Side-chain preferences of a nanobody against Hahella glutamate racemase

A tryptophan on one of the target's helices is the landmark of this site on glutamate racemase from Hahella. Around it lies a mostly helical surface bordered by short loops. All structures and binding outcomes described here are computed predictions, with no affinity measurement behind them.

The target sequence is: MMANAHETKGPVAPALIIDSGSGGLSIWGHIRRHTPWLPTLYLADFGFYPYGDKSEQEIETRVRHIVEQVCECYPAQLIVVACNTASTVVLDHLRARFQQPVVGVVPAIKTAATHTKKQVIGLLATQGTVRRAYTDELIRDFARHCQVIKVGAPDLVQWGEDWVRGRSPDMARLRGVIQPFLEAEADQVVLGCTHFPLLKPFLYQLAPDINWVDSGEAIARRVAYLLQAQQSEGGEESTSHRAFYSGDKQDSEWERGAMALGFSSAEQIAL

The starting binder, a nanobody (VHH), is: QVQLVESGGGLVQPGRSLRLSCAASGYSISNKMLAWYRQAPGKQRELVASINFNDNTNYADSVKGRFTISRDNGKNTVYLQMNSLKPEDTAVYYCNVILLNYWGQGTQVTVSS

A model of the two together, with the target as the first chain:
């Protein structure tokens, strides 16, 4: 039995990134930058989209099912729930069920409150997120010294989806959505849905004096921390990134958008 | 290792033109989502122009009709053609790969008489 002169490391297992749609792509971008050696599997769950219309039990059951089905075919070493709505309800359940570390998304209220100079900050989120006691707890814990302007804007979820498919949002409507932040002279606005960072170019067009804060950097640092024991010498070009989406209908526009971002494949799957 | 290097900035008189270039290395910009931002002294960065994978473009109102974003996939370079420059266009200009959060170091454009 002959040993190779250069034993290869075993294959690096991927991180599984789950979102209701395209919102997790902003998180994926940060992870790819921070851990370029880490393979990824990205799942857009269009067959259950949108999650904001679902009960907590429905979301919990759906996300557990996704992890089970995808990991049967593609064992993952880490799970990222890249959806604010899902993160508020599924993390403890997934952690109890799966051996892999589970990372979720928390609105970056502390970051905005720390960096504000005017002590007026915003939260742009879905209606469900705006109304949750958890959101009020974050504000009380980290932004007590600030006026916090909360805007629920679920339509922006679809505009983020449209942008990934090559279609720009209605700028007049987007200005109307953010107008309360402009009127209050907020200098930091938290993007409390992972879809909303997809719209950052347009937000900076309309309101360049506002810092639009997302959670992606913090999530990527958390992933890097959890995986720090691994060798990290692979480059971006040698690392596999595969995209999947659910639903009954082929979505060729989304497939093109995903491939353009650098995924090696974008496949419809049955869930 | 991904790098973005802006060039083509300088001091120009109002009404003149400049062409900015952003050369990428370690990353292919073919059919990607790209943007030019600018930052004037004491201001936050603002979007100037963006181009999506299908070549749909978007421009800030203040530059529409004067500026054009384009790319050359063969040279792995994105451009900003800036015509009819005004003093309010004075800023550091940055290119950016949207979503992946790669930024260049910037190139200064100064428009003054």
């Amino acid at each position: 039995m002959m040993a190779n002169a250069h034993e290869t490391k075993g294959p690096v297992a991927p991180a599984l990134i789950i979102d209701s749609g395209s919102g997790g792509l902003s998180i994926w971008g940060h992870i790819r930058r921070h851990t370029p050696w880490l393979p990824t599997l990205y799942l857009a769950d269009f067959g259950f989209y949108p999650y904001g219309d679902k009960s907590e039990q429905e979301i919990e059951t759906r996300v557990r099912h996704i992890v089970e089905q995808v990991c049967e075919c593609y064992p993952a070493q880490l799970i990222v729930v890249a959806c604010n709505t899902a993160s508020t309800v599924v993390l403890d359940h997934l952690r109890a069920r799966f051996q892999q570390p589970v990372v979720g998304v928390v609105p970056a209220i502390k970051t905005a409150a720390t960096h504000t100079k005017k002590q007026v900050i915003g939260l742009l989120a879905t209606q469900g997120t705006v109304r949750r006691a958890y959101t009020d707890e974050l504000i009380r814990d980290f932004a007590r010294h600030c006026q916090v302007i909360k805007v629920g804007a679920p339509d922006l979820v679809q505009w983020g989806e449209d942008w990934v498919r090559g279609r720009s949002p209605d700028m007049a409507r987007l200005r109307g959505v953010i107008q309360p932040f402009l009127e209050a002279e907020a200098d930091q606005v938290v993007l409390g849905c992972t879809h909303f960072p997809l719209l950052k170019p347009f937000l900076y067009q309309l309101a360049p004096d506002i810092n639009w804060v997302d959670s992606g950097e913090a999530i990527a640092r958390r992933v890097a921390y959890l995986l720090q024991a691994q060798q990290s010498e692979g480059g971006e070009e040698s690392t596999s990134h595969r995209a999947f989406y659910s639903g009954d209908k082929q979505d060729s526009e989304w497939e093109r958008g995903a491939m353009a971002l650098g995924f090696s494949s974008a496949e419809q799957i049955a869930l | 290792q991904v790098q973005l290097v802006e060039s083509g900035g300088g001091l120009v008189q109002p009404g003149r033109s400049l062409r900015l270039s952003c050369a990428a290395s370690g990353y292919s910009i073919s059919n990607k989502m790209l943007a030019w931002y600018r930052q004037a002294p004491g201001k936050q960065r603002e979007l100037v122009a963006s181009i999506n994978f299908n070549d749909n473009t978007n421009y800030a109102d203040s530059v529409k009709g004067r500026f054009t974003i384009s790319r050359d996939n063969g040279k792995n370079t994105v451009y900003l053609q800036m015509n009819s420059l005004k003093p309010e266009d004075t800023a550091v200009y940055y290119c950016n790969v949207i979503l992946l959060n790669y930024w260049g170091q910037g190139t200064q454009v100064t428009v003054s008489s």

Residues are numbered sequentially along each chain, not by an antibody scheme. Initially, the binder's CDR1 meets target Trp163, Val164, Ala260 and Leu261, while CDR2 lies along the stretch around target Gly166. CDR3 reaches from target Trp163 to Trp28 and Arg32, and the framework rests near target Gln205 and Pro208. Each step mutates the current lead, the best design so far.

The first step changes leucine 100 to tryptophan in CDR3, where the leucine lies against target Trp28 and Arg32. In this binder, the mutation greatly reduces predicted binding and is discarded. The variant cannot be placed reliably on the target, although one plausible inference is that the indole is too bulky here.

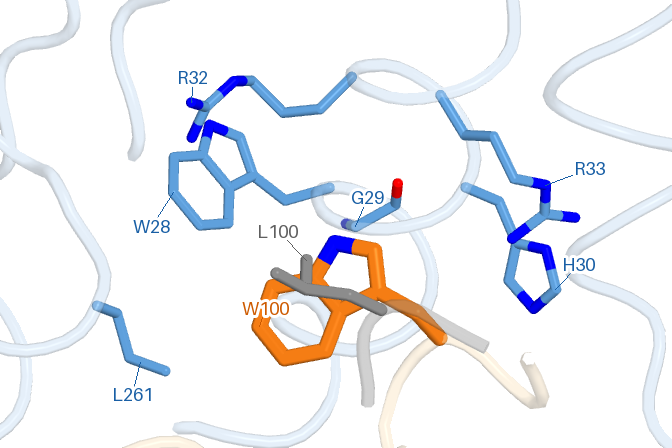
Leucine 100 to tryptophan near target Trp28 and Arg32, with the old side chain gray, the new one orange and target residues blue. Throughout, dashed lines are the polar contacts of just the one model drawn; the text follows the consensus of the predictions, so the two can differ.

Framework tyrosine 59, whose backbone hydrogen-bonds to target Gln205, is changed to phenylalanine. There is reason to expect that this makes binding neither stronger nor weaker, and the lead stands. The bond survives, though binder Met33 loses touch with target Val164. The tyrosine hydroxyl appears dispensable, as suits a contact made through the main chain.

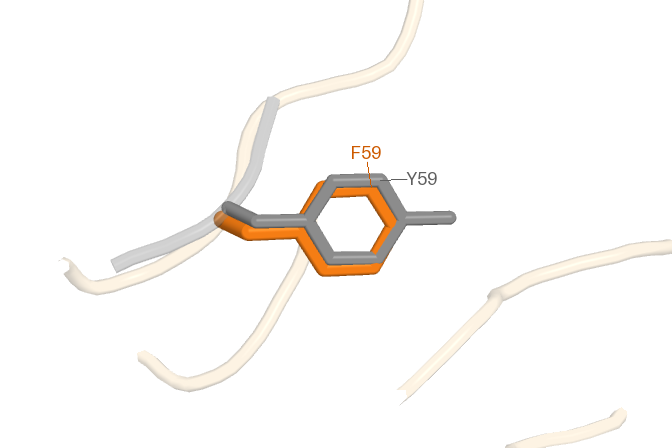
Tyrosine 59 to phenylalanine, with no target residue close enough to draw.

The binder is next changed by asparagine 54 to threonine, at a CDR2 position that hydrogen-bonds to the backbone of target Gly166. What follows is a predicted impairment, so asparagine stays. No dependable bound arrangement emerges; the shorter, branched threonine may be unable to reach as the amide does.

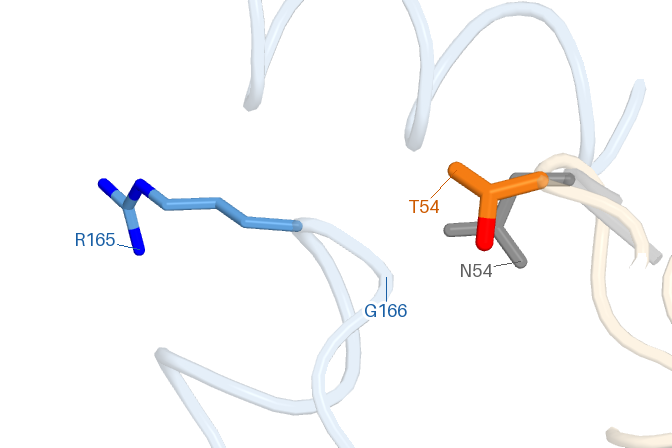
Asparagine 54 to threonine beside target Arg165 and Gly166.

Phenylalanine 53 to asparagine replaces a CDR2 ring that rests on target Arg165, Gly166, Gly257 and Ala260. In this binder, the mutation sharply reduces modelled binding and is dropped. The variant's placement is uncertain, but glycine and alanine leave a shallow surface that a broad ring probably covers better than a small amide.

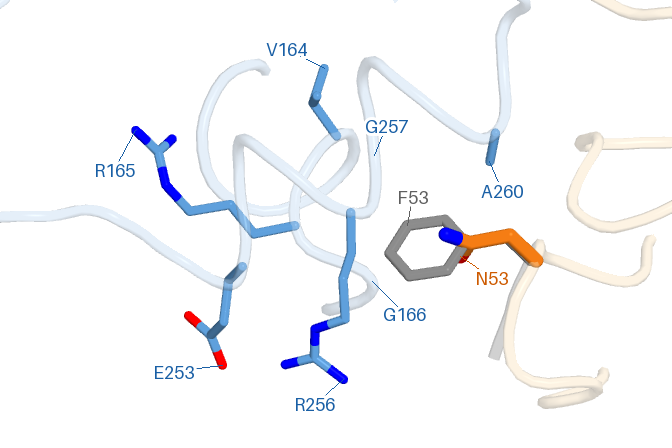
Phenylalanine 53 to asparagine, laid onto the earlier design's pose, near target Arg165, Gly166, Gly257 and Ala260.

In CDR3, asparagine 101 to aspartate alters a residue hydrogen-bonded to target His30. There is reason to expect stronger binding, and the variant becomes the current lead. The aspartate instead lies against target Arg33 and forms a salt bridge with it. Charge complementarity seems to outweigh the loss of contacts from binder Gln44 and Glu46 to target Asp209 and Pro208.

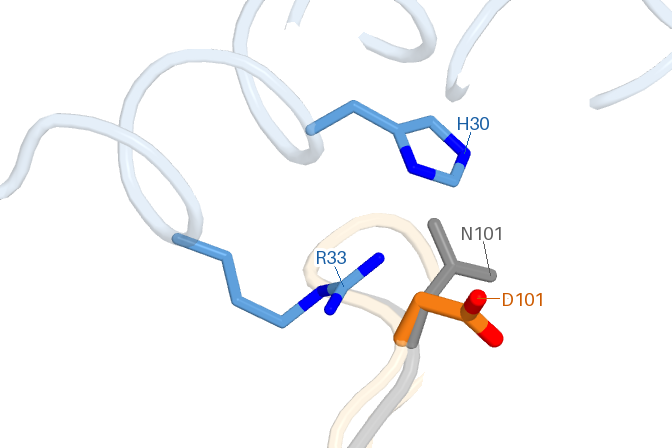
Asparagine 101 to aspartate with target His30 and Arg33.

The new lead is changed by asparagine 52 to methionine, where the CDR2 amide bonds to the backbone of target Trp163. The computed result is impaired binding, and the mutation is not kept. Methionine touches target Trp163 and Gly166 without that bond, and binder Leu99 leaves target Leu198. Nonpolar contact apparently does not repay the lost polar one.

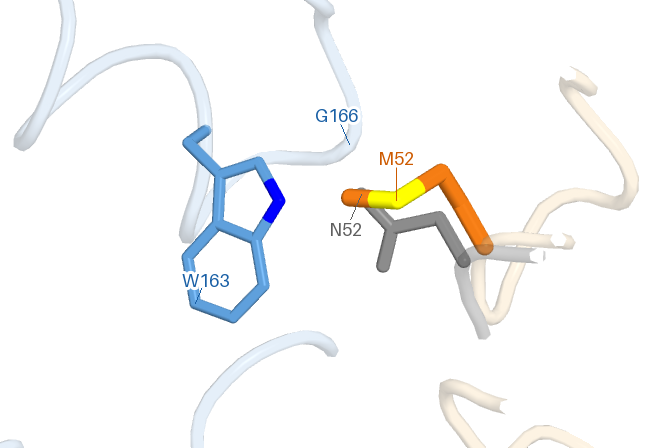
Asparagine 52 to methionine with target Trp163 and Gly166.

Leucine 34 to methionine concerns a CDR1 residue with no persistent target contact. In this binder, it reduces predicted binding, and leucine is retained. Methionine makes no lasting contact either, so the interface offers no explanation.

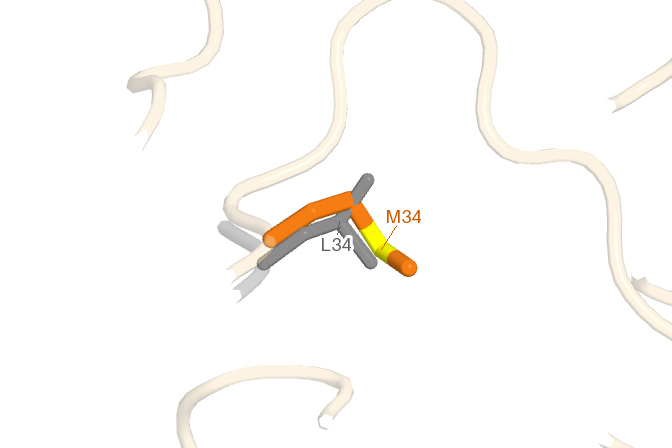
Leucine 34 to methionine, with no target residue near enough to show.

Isoleucine 98 to phenylalanine changes a CDR3 residue that, in the current lead, touches target Trp163. The mutation is expected to make binding stronger and is carried forward with Asp101. The ring reaches target Leu198, Pro201 and Leu261 as well as Trp163, suggesting that it fills a hydrophobic recess more completely. Binder Met33 loses target Trp163, while binder Glu46, Asn52 and Leu99 pick up target Pro208, Trp163 and Leu25, respectively.

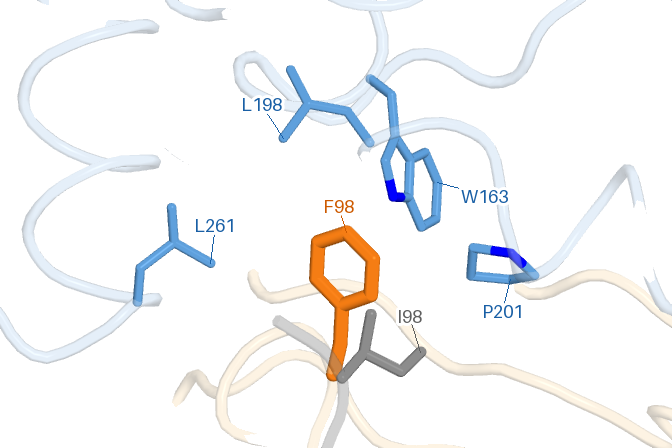
Isoleucine 98 to phenylalanine among target Trp163, Leu198, Pro201 and Leu261.

This lead is in turn changed by asparagine 52 to methionine, the asparagine now both leaning on target Trp163 and bonding to its backbone. What follows is a large predicted impairment, and the lead is unchanged. Methionine again trades the bond for contact with target Trp163 and Gly166. Among other shifts, binder Glu46 and Leu47 lose target Pro208 and Gln205. Both backgrounds point to a need for hydrogen bonding here.

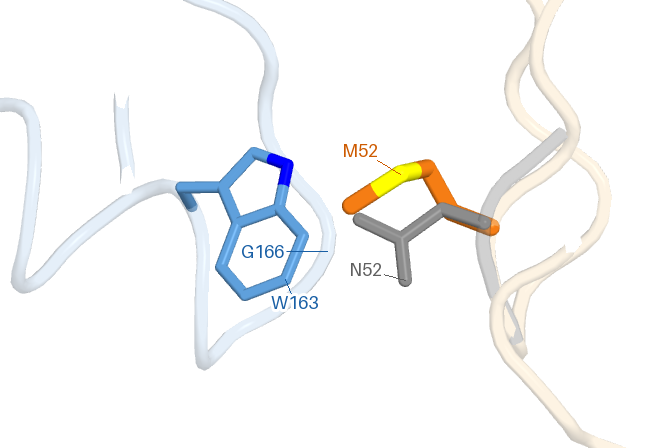
Asparagine 52 to methionine in the Phe98 binder, beside target Trp163 and Gly166.

Leucine 100 to isoleucine reshapes the side chain lying on target Trp28 and Arg32. In this binder, it does not appreciably alter predicted binding, so leucine remains. Isoleucine keeps target Arg32, loses Trp28 and bonds through its own backbone to Arg33. Set beside the tryptophan result, this suggests that size matters more than branching.

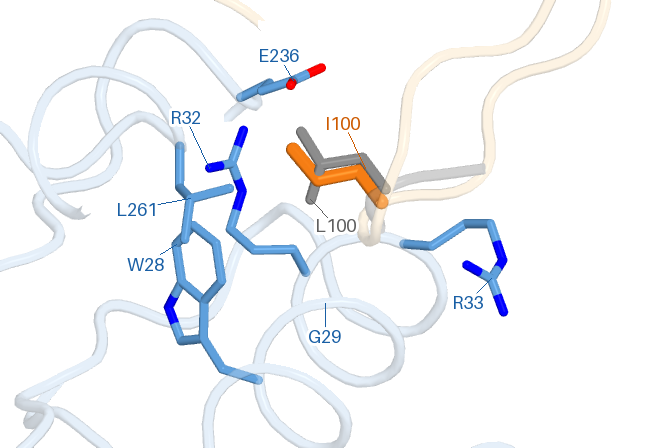
Leucine 100 to isoleucine near target Trp28, Arg32 and Arg33.

Phenylalanine 98 to valine replaces the ring contacting target Trp163, Leu198, Pro201 and Leu261. There is reason to expect much weaker binding, and phenylalanine stays. The modelled complex is too uncertain to assign contacts. Valine, smaller even than the original isoleucine, presumably leaves the recess underfilled.

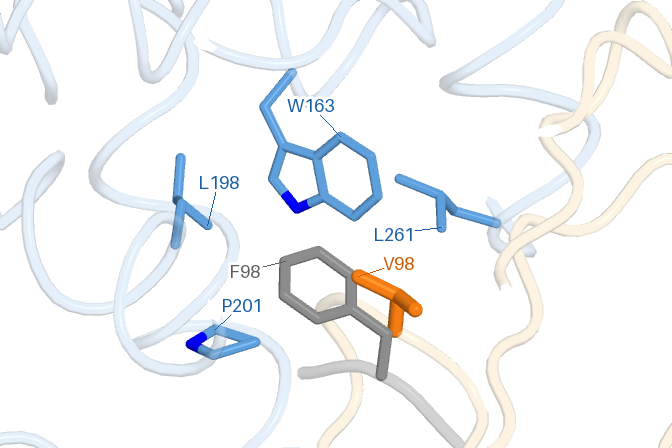
Phenylalanine 98 to valine with target Trp163, Leu198, Pro201 and Leu261.

The binder is changed by lysine 32 to tyrosine, where CDR1 touches target Ala260. Severe impairment follows in the prediction, and the variant is set aside. Tyrosine contacts target Leu261 instead, while binder Asn52 and Asn54 lose their bonds to the backbone of target Trp163 and Gly166. Accommodating the ring may pull CDR2 out of register.

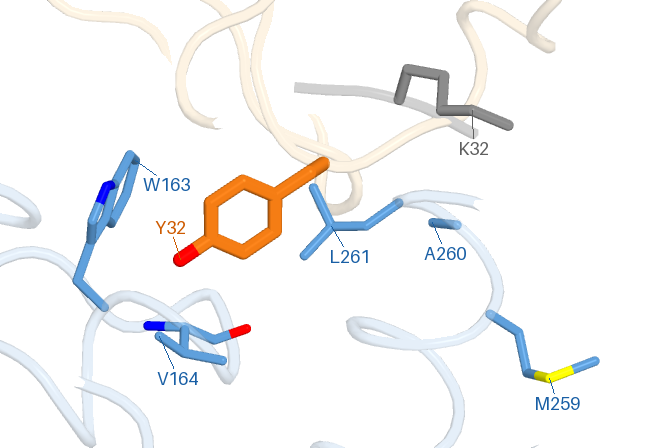
Lysine 32 to tyrosine near target Trp163, Ala260 and Leu261.

Asparagine 58 to valine alters a CDR2 residue that lies on target Phe202 and hydrogen-bonds to Gln205. In this binder, it strongly reduces computed binding and is not adopted. Valine keeps the contact with target Phe202 but cannot supply the bond, and binder Glu46 and Leu47 lose target Pro208 and Gln205. The amide probably helps secure this flank.

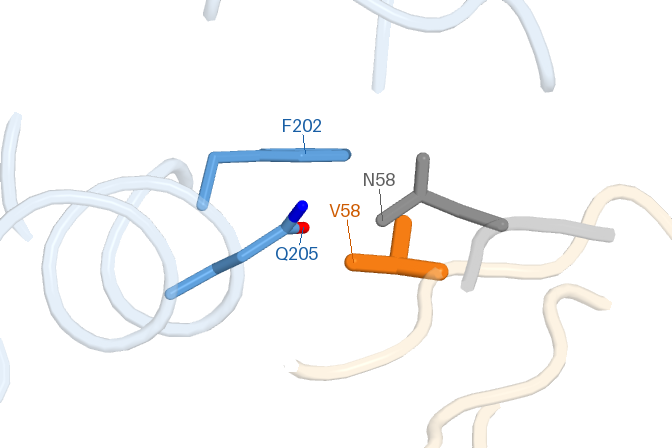
Asparagine 58 to valine with target Phe202 and Gln205.

Methionine 33 to phenylalanine changes a CDR1 side chain resting on target Val164 and Leu261. There is reason to expect far stronger binding, and this variant becomes the current lead. The ring keeps those partners and adds target Trp163 and Ala260, probably fitting the nonpolar patch better than flexible methionine. CDR2 also rearranges: binder Asn52 moves its bond to the backbone of target Gly166, and binder Asn54 switches to target Arg256. Binder Tyr102 loses its bond to target Glu236.

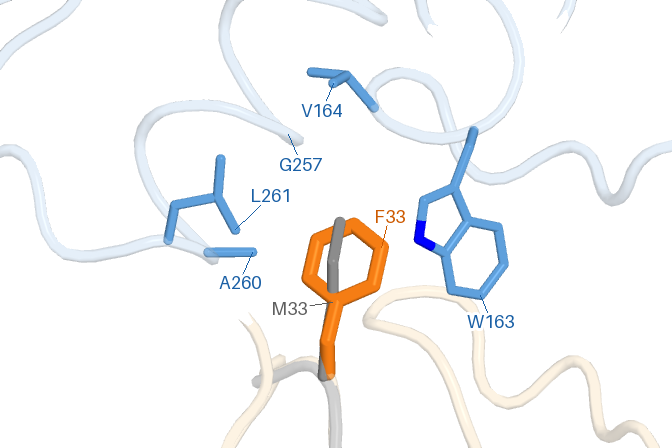
Methionine 33 to phenylalanine among target Trp163, Val164, Ala260 and Leu261.

The binder is changed by aspartate 101 to serine; in this lead the aspartate touches target Arg33 without a clear salt bridge. What follows is a modelled impairment, so aspartate is kept. Serine still touches target Arg33, binder Leu99 exchanges target Trp28 for Leu198, and binder Tyr102 regains target Glu236. A negative charge near the arginine seems useful even without close pairing.

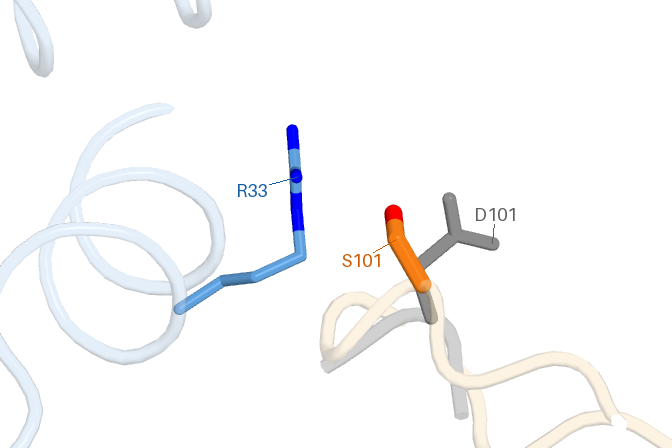
Aspartate 101 to serine beside target Arg33.

Asparagine 31 to leucine affects a CDR1 residue that only grazes target Ala260. In this binder, it leaves predicted binding about the same, and the lead stands. Leucine's contact is equally marginal, so the added hydrophobicity probably has little to act on.

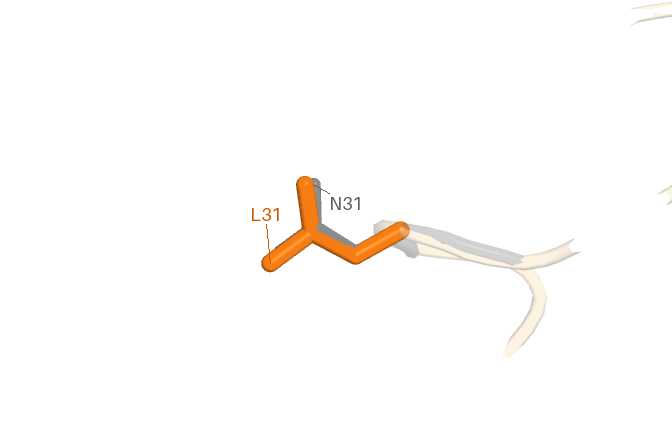
Asparagine 31 to leucine, with no target residue within drawing distance.

Phenylalanine 98 to histidine puts a different ring where the binder meets target Trp163, Leu198, Pro201 and Leu261. Binding is expected to become much weaker, and the mutation is rejected. Histidine retains target Trp163 and Pro201 and bonds to the Leu198 backbone, but loses Leu261. Binder Phe33 also parts from target Val164, Ala260 and Leu261, although binder Asp101 recovers its salt bridge. The polar gains apparently cannot replace the hydrophobic packing.

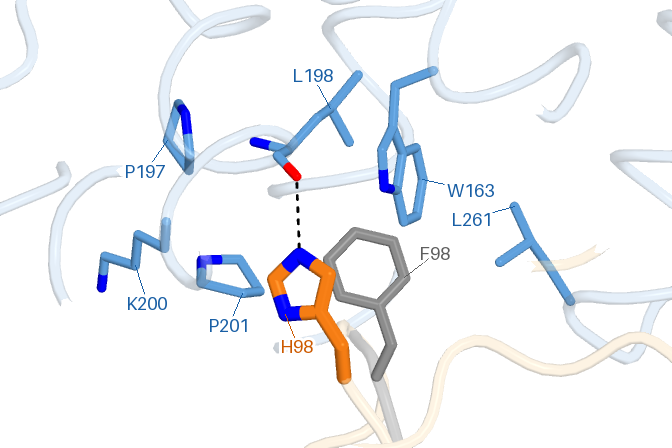
Phenylalanine 98 to histidine near target Trp163, Leu198, Pro201 and Leu261.

The best design overall combines methionine 33 to phenylalanine, isoleucine 98 to phenylalanine and asparagine 101 to aspartate. It is predicted to bind far better than the start, with a confidently modelled interface.

Its sequence is: QVQLVESGGGLVQPGRSLRLSCAASGYSISNKFLAWYRQAPGKQRELVASINFNDNTNYADSVKGRFTISRDNGKNTVYLQMNSLKPEDTAVYYCNVFLLDYWGQGTQVTVSS

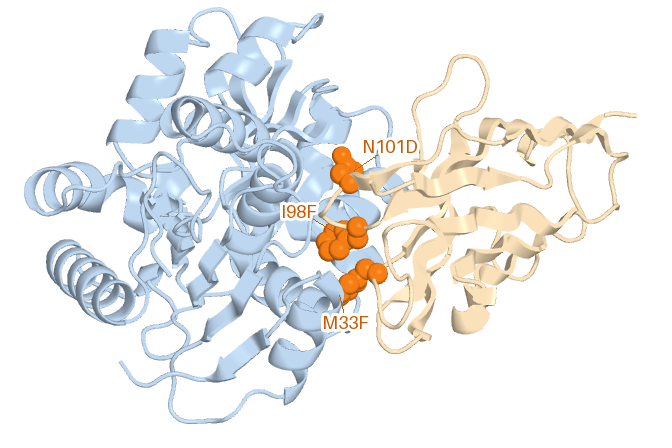
The whole final complex, with the target pale blue, the binder pale orange and the side chains that differ from the start as orange spheres.

The predictions favor a binder that covers target Trp163 and Leu261 with nonpolar aromatic rings from positions 33 and 98, and lays another from position 53 over target Gly257 and Ala260. Around this core they favor hydrogen-bonding asparagines at binder positions 52, 54 and 58, a medium aliphatic side chain at 100, and an acid at 101 facing target Arg33. Binder positions 31 and 59 tolerate the substitutions tried, whereas Lys32 and Leu34 fare better than tyrosine and methionine, respectively. The predictions argue against small or polar residues at 53 and 98, tryptophan's bulk at 100, and exchanging the CDR2 hydrogen bonds for nonpolar contact.